The target was a Rieske domain-containing protein from Prolixibacter.

Target sequence: MLKGLSKRWLQFSLLVFFLLTANSCQKDQQQFIPYVPVDFYINLATNNDLSVPGNYQVFPRGYTGVIVMNNGNGFYAFDTCCPYEAKASCTVTPDDSGIATCSCCGSQYSLFGGGYPIEGPSTRNLHMYQVTSTGGRLWVHN

Starting minibinder: GIKEIIIKILKIIIKILREILKEIKKYSKENENENEERQRRLLEIEYILKQEIAILLIIRRILINQ

Structure prediction before any mutation:
Amino acid sequence: MLKGLSKRWLQFSLLVFFLLTANSCQKDQQQFIPYVPVDFYINLATNNDLSVPGNYQVFPRGYTGVIVMNNGNGFYAFDTCCPYEAKASCTVTPDDSGIATCSCCGSQYSLFGGGYPIEGPSTRNLHMYQVTSTGGRLWVHN
Amino acid sequence: GIKEIIIKILKIIIKILREILKEIKKYSKENENENEERQRRLLEIEYILKQEIAILLIIRRILINQ
């Protein structure tokens, strides 16, 4: 009886925990910067720095630039346009810690956190592009 | 209140971790060509610290926005 009751409580606890964590709702990704078509390839063999987890490279694509980062679990791409300012003269610059800072408003964004705003006036994420990895190449697109 | 205390504690912890990361990066640059296995381990430690700092910064921001 006690052994069977303990097993049922453990199973119930795991179900409740799962249900609580499954409440994570994906919100619509609202775009705050101007749309530009993005469709380019990166060869990892000639961009060896991107093979190191935590490293990034900036490409002259997108609205004001595209940061492509190896975050250890995959590759992620962000437009450098500050989503708070939303103008071409206000861009973010990434540092060695994976934090991107806007030159105009001082908002800071975590690249490891999907461009989530961590400091300053912005409540908007950096704009993300899709990255598809196939055979040593990255396809960055919207 | 309690949220403000937690936020202040997170700020201090984040500052300490950033200083540790800075020192590890400095050591890694100064010994870049001496030992390949040590260099690999240092890069792994740097990556782990960057992830921990990112997590703490996000938690701090969520608490501030509440």

Structures and outcomes alike were computed rather than measured, so read every effect on binding as a prediction.

Step 1 made K3R, I24T and I62P in the starting binder, which was the first template. K3 and I24, in helix 1, had no lasting target contact, while I62, in helix 2, grazed target Y116. Predicted affinity after these changes stood far below that of the template. No reliable bound pose emerged. Proline disrupts helical hydrogen bonding, making I62P the likeliest cause, though it wasn't tested alone.

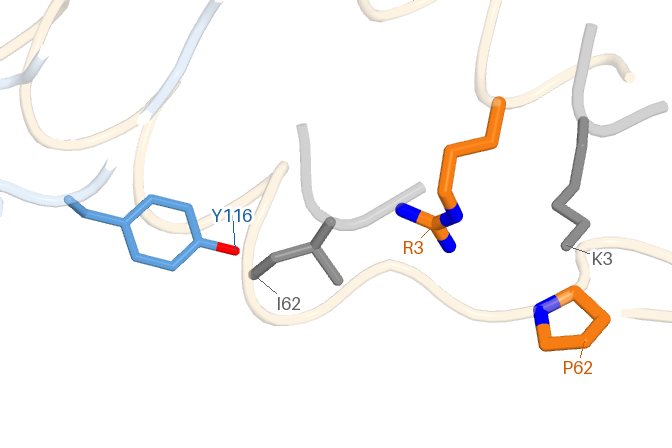
I62P and K3R overlaid on the template's pose, with old side chains gray, new ones orange and target Y116 blue. These views use one predicted model apiece and draw its polar contacts as dashes; some don't hold up in repeat predictions, and the text doesn't count them.

Step 2 combined Y47F, A54L and R61P. Binder Y47 lay against target P53, N71, G72 and F112 and hydrogen-bonded to the N71 backbone, and A54 also touched F112. Binder R61 rested on target Y116 and I118 and hydrogen-bonded to the backbone of G120 and S122. Put simply, the trio was predicted to make the binder stick far less tightly. Its placement became uncertain. A lost hydroxyl, crowding at F112 or a proline within the helix could each have contributed.

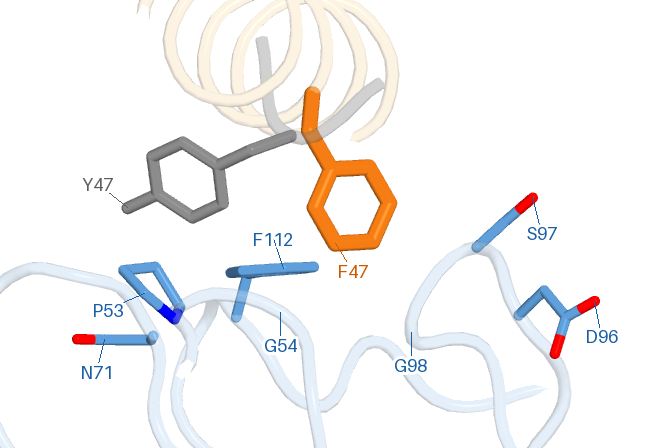
Y47F among target residues including P53, N71 and F112.

Step 3 tried R61D alone, replacing the arginine that spanned target Y116, I118, G120 and S122. With this change, modelled binding went down sharply, leaving no trustworthy pose. Aspartate is short and cannot donate hydrogen bonds to backbone carbonyls, so it probably lost both the packing and the polar anchoring.

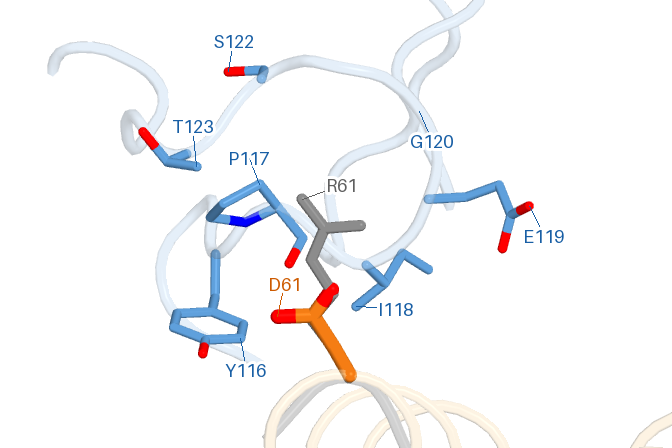
R61D on the template's pose, near target Y116, I118, G120 and S122.

Step 4 made K50D, A54M and L57F. Binder K50 hydrogen-bonded to the target's D96 backbone and touched S97 and F112, A54 sat against target F112, and L57 covered target I99 and I118. Computed affinity afterwards stood well below the template's. The complex was poorly defined. An acid near target D96 and two bulkier side chains were all plausible problems, but their effects couldn't be separated.

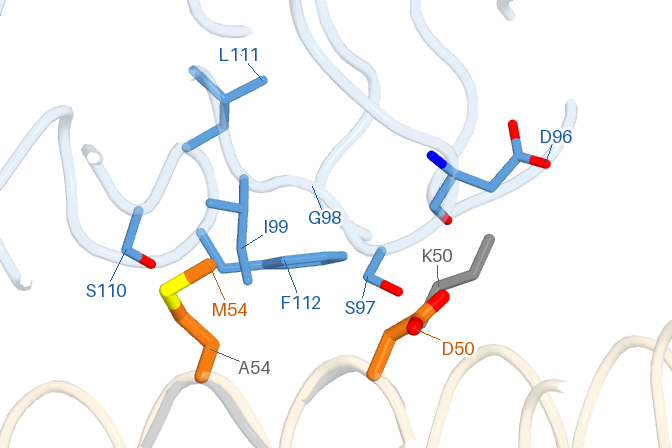
K50D and A54M on the template's pose, near target D96, S97 and F112.

Step 5 was R18L, in helix 1, where the arginine only brushed target D95 and I99. In short, R18L made the binder stick more tightly in the prediction, and this variant became the template. The leucine made just a glancing contact with target S97, so the contacts didn't explain the gain. A compact, helix-friendly side chain may simply have suited the edge of the interface.

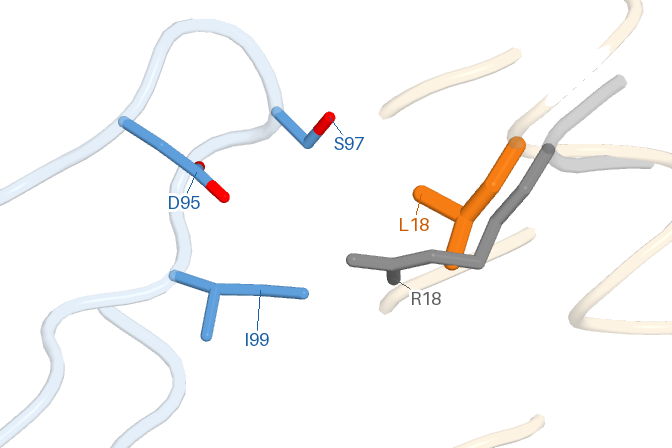
R18L with target D95, S97 and I99.

Step 6 added Y47I, I58Y and R60N to the R18L template. Binder Y47 sat among target P53, N71, G72 and F112, I58 leaned on target Y116, and R60 formed a salt bridge with target E119. With these changes, predicted binding went down steeply, and the binder had no clear position. Losing the ring, crowding Y116 or removing the charge pair might each have hurt.

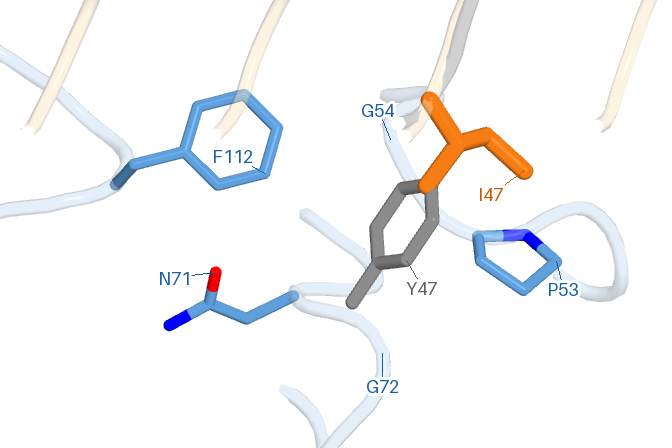
Y47I on the template's pose, near target P53, N71, G72 and F112.

Step 7 tried R61Y, at the arginine lying across target Y116 and I118. Predicted affinity after R61Y fell far short of the template's. There was no dependable pose to inspect. Tyrosine offers packing surface, but its rigid ring and single hydroxyl probably couldn't reproduce arginine's hydrogen bonds to target G120 and S122.

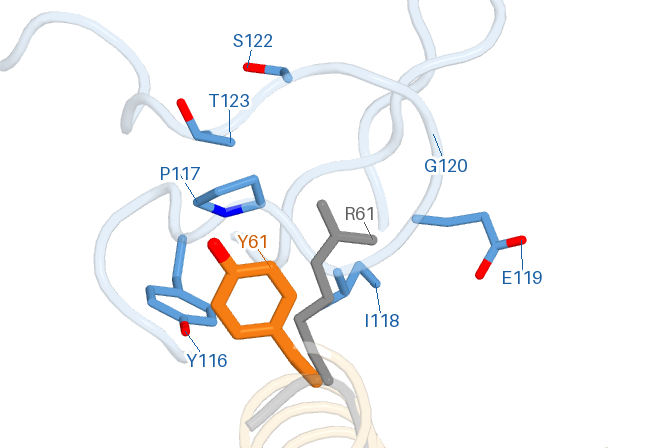
R61Y on the template's pose, beside target Y116, I118, G120 and S122.

Step 8 was L57V, at the leucine covering target I99 and I118. Simply put, the binder was expected to hold on much less tightly. It couldn't be placed with confidence. Valine is still hydrophobic, but it is shorter and less comfortable in a helix, so it may have failed to reach both isoleucines.

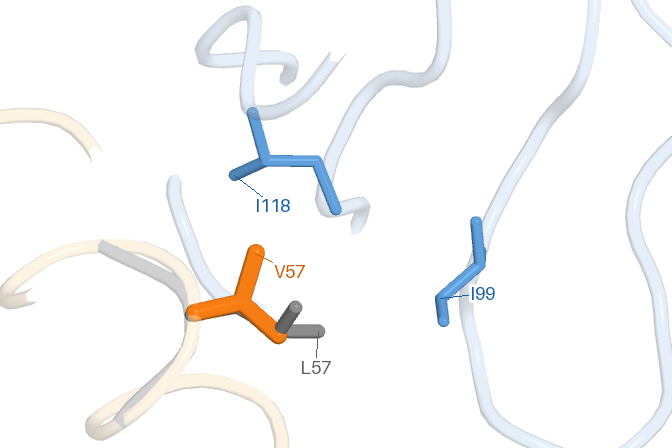
L57V on the template's pose, with target I99 and I118.

Step 9 made L57E at that same contact with target I99 and I118. With glutamate there, computed binding dropped a long way, and no convincing complex formed. Burying a charge against two hydrocarbon side chains was probably costly. Together with valine, this suggested that the position needed both reach and nonpolar character.

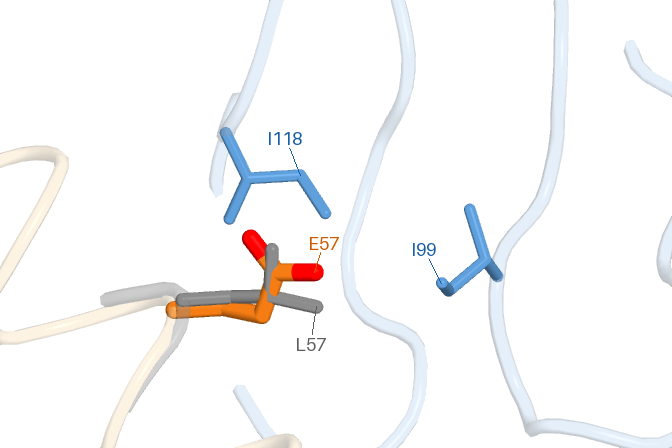
L57E on the template's pose, beside target I99 and I118.

Step 10 tried K50L. The lysine ran along target S97 and F112 and hydrogen-bonded to the D96 backbone. Modelled affinity after K50L stood far beneath the template's. The new contacts couldn't be established. Leucine could in principle keep some packing, so the likely losses were lysine's length and its hydrogen-bonding tip.

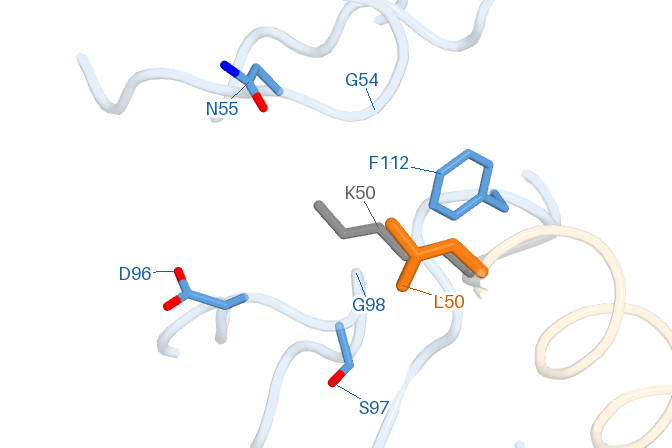
K50L on the template's pose, near target D96, S97 and F112.

Step 11 was R61Q, replacing the arginine that hydrogen-bonded to target G120 and S122. In plain terms, it made the binder's predicted grip much weaker. No well-defined pose remained. Glutamine can donate hydrogen bonds but is shorter and neutral, so polarity alone apparently wasn't enough.

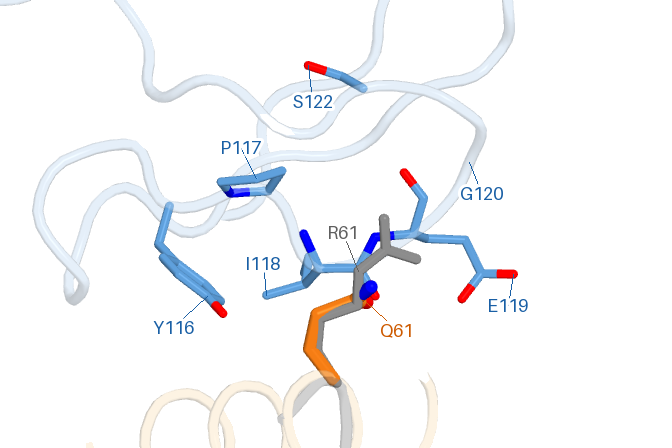
R61Q on the template's pose, near target Y116, E119, G120 and S122.

Step 12 combined I58V, R60E and R61E. Binder I58 touched target Y116, R60 paired with target E119, and R61 held target Y116, I118, G120 and S122. With all three made, expected binding went down heavily, and the binding mode was unresolved. Two new acids near E119 plausibly caused repulsion, although the smaller valine could also have mattered.

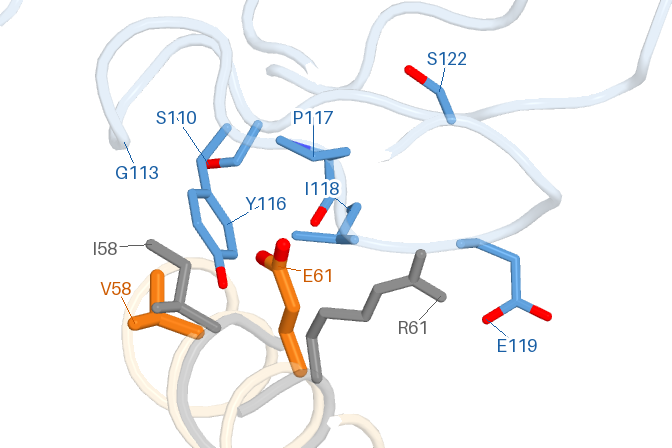
R61E and I58V on the template's pose, near target Y116, I118 and E119.

Step 13 tried R61L, where arginine both packed against target Y116 and I118 and bonded to the neighbouring backbone. Affinity after R61L was predicted to lie far below the template's. No credible pose was found. Leucine supplies only hydrocarbon, which suggested that nonpolar packing alone couldn't do this job either.

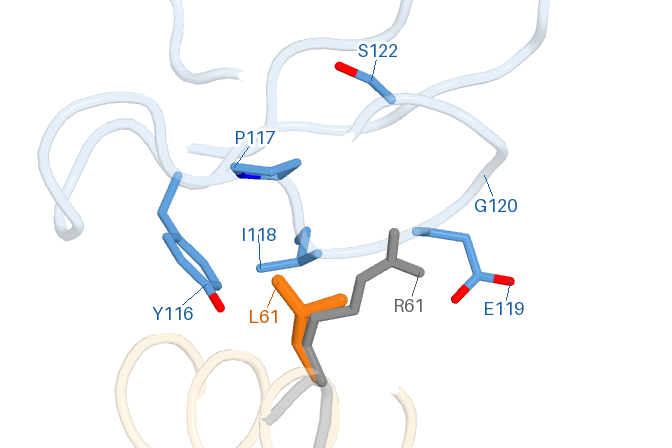
R61L on the template's pose, beside target Y116, I118 and S122.

Step 14 made R61W, again facing target Y116, I118, G120 and S122. Put simply, the modelled binder stuck far less tightly. Its position on the target was uncertain. Tryptophan has bulk and one hydrogen-bond donor, but presumably lacked the flexible reach and charged, multi-donor tip of arginine.

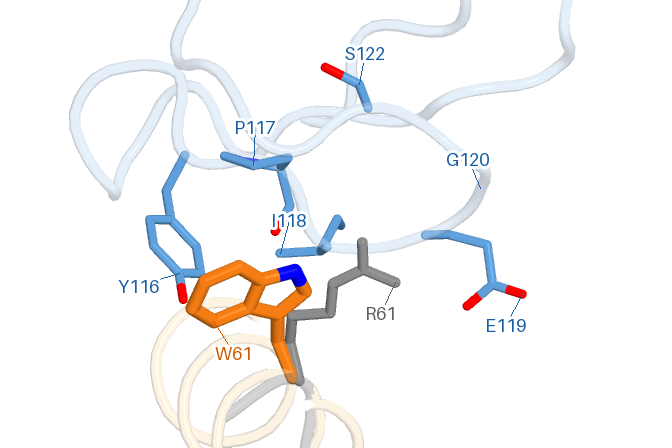
R61W on the template's pose, with target Y116, I118, G120 and S122.

Step 15 was I58F, at the isoleucine resting on target Y116. With phenylalanine in place, predicted binding went down by a wide margin. No reliable structure showed where the ring went. Pairing two aromatics can look attractive, but the space beside Y116 may have been too tight for it.

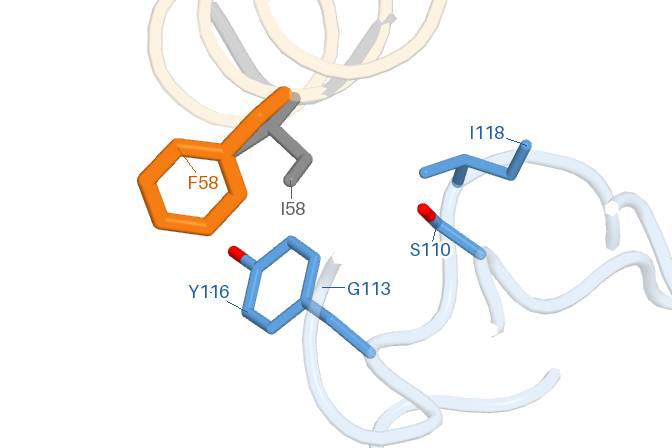
I58F on the template's pose, near target S110, G113, Y116 and I118.

Step 16 combined N31H, N33G and L57V. Binder N31, in helix 1, and N33, in the loop, had no persistent target contact, while L57 met target I99 and I118. Computed affinity ended up far under the template's, with no settled pose. L57V had done the same alone, so it was probably sufficient here, and the other changes didn't rescue it.

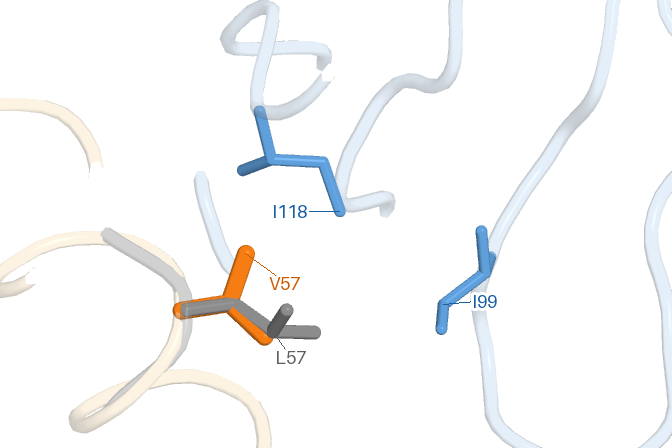
L57V overlaid on the template's pose, next to target I99 and I118.

Step 17 made L21N, Y47H and L57E. Binder L21 touched target S97, Y47 lay among target P53, N71, G72 and F112, and L57 covered target I99 and I118. In short, this binder was predicted to stick much more weakly. Its contacts couldn't be read reliably. L57E had already been damaging by itself, so little could be concluded about the other two.

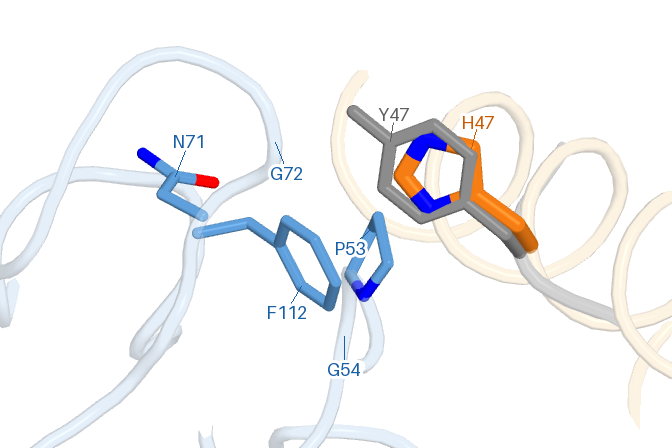
Y47H on the template's pose, near target P53, N71, G72 and F112.

Step 18 combined I24T, Y27E and I64K, at three binder positions with no consistent target contact. With these changes, predicted binding went up, and all three were kept. Binder T24 and E27 still made no lasting contact, but K64 formed a salt bridge with target E119, alongside binder R60. Meanwhile, binder K50 lost its hydrogen bond to the target's D96 backbone, bonding to that of G54 instead, and binder Q51 stopped touching target F112. The new charge pair was the most visible explanation, though I64K was never isolated.

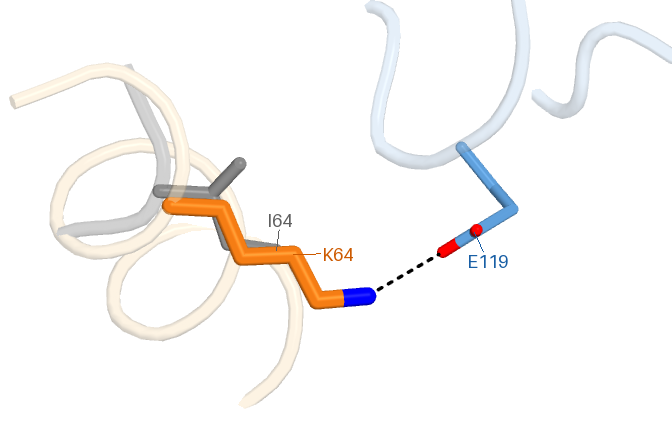
I64K with target E119.

The best design overall came from step 18 and carried R18L, I24T, Y27E and I64K. It was predicted to bind far better than the starting design, with a confidently modelled interface.

Final sequence: GIKEIIIKILKIIIKILLEILKETKKESKENENENEERQRRLLEIEYILKQEIAILLIIRRILKNQ

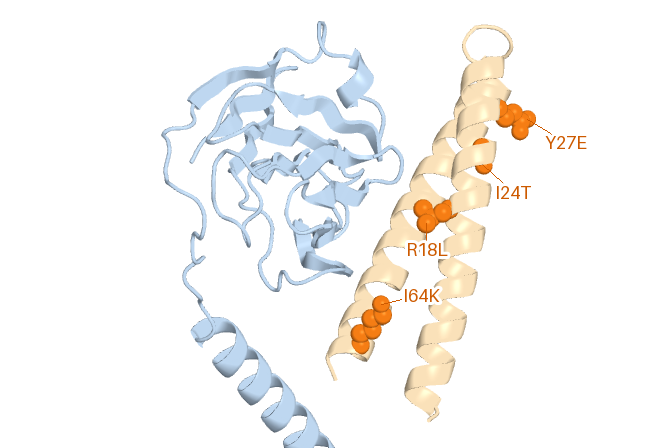
The whole final complex, with the target pale blue, the binder pale orange and side chains that differ from the start as orange spheres.

Taken together, the predictions favored a binder that presented helix 2 to the target, with closely fitted nonpolar residues flanked by long basic ones. The clearest preference was arginine at binder position 61, lying against target Y116, I118 and E119 while hydrogen-bonding to the backbone of G120 and S122. Acidic, amide, aliphatic and aromatic replacements all fared far worse. Single changes also supported leucine at 57 against target I99 and I118, isoleucine over phenylalanine at 58 against target Y116, and lysine over leucine at 50, where it could touch target F112 and reach the backbone.

Binder Y47 and A54 against target F112, and binder R60 and K64 paired with target E119, also belonged to the favored interface, though they were only changed in groups. From helix 1, L21 and K25 met target S97 and D96 respectively, and leucine was preferred to arginine at 18. The predictions argued against shortening or charging position 57, enlarging 58 or replacing R61, and more tentatively against prolines in helix 2 and acids near target D96 or E119. Both predicted gains came from positions that had made little or no contact, with the central residues left in place.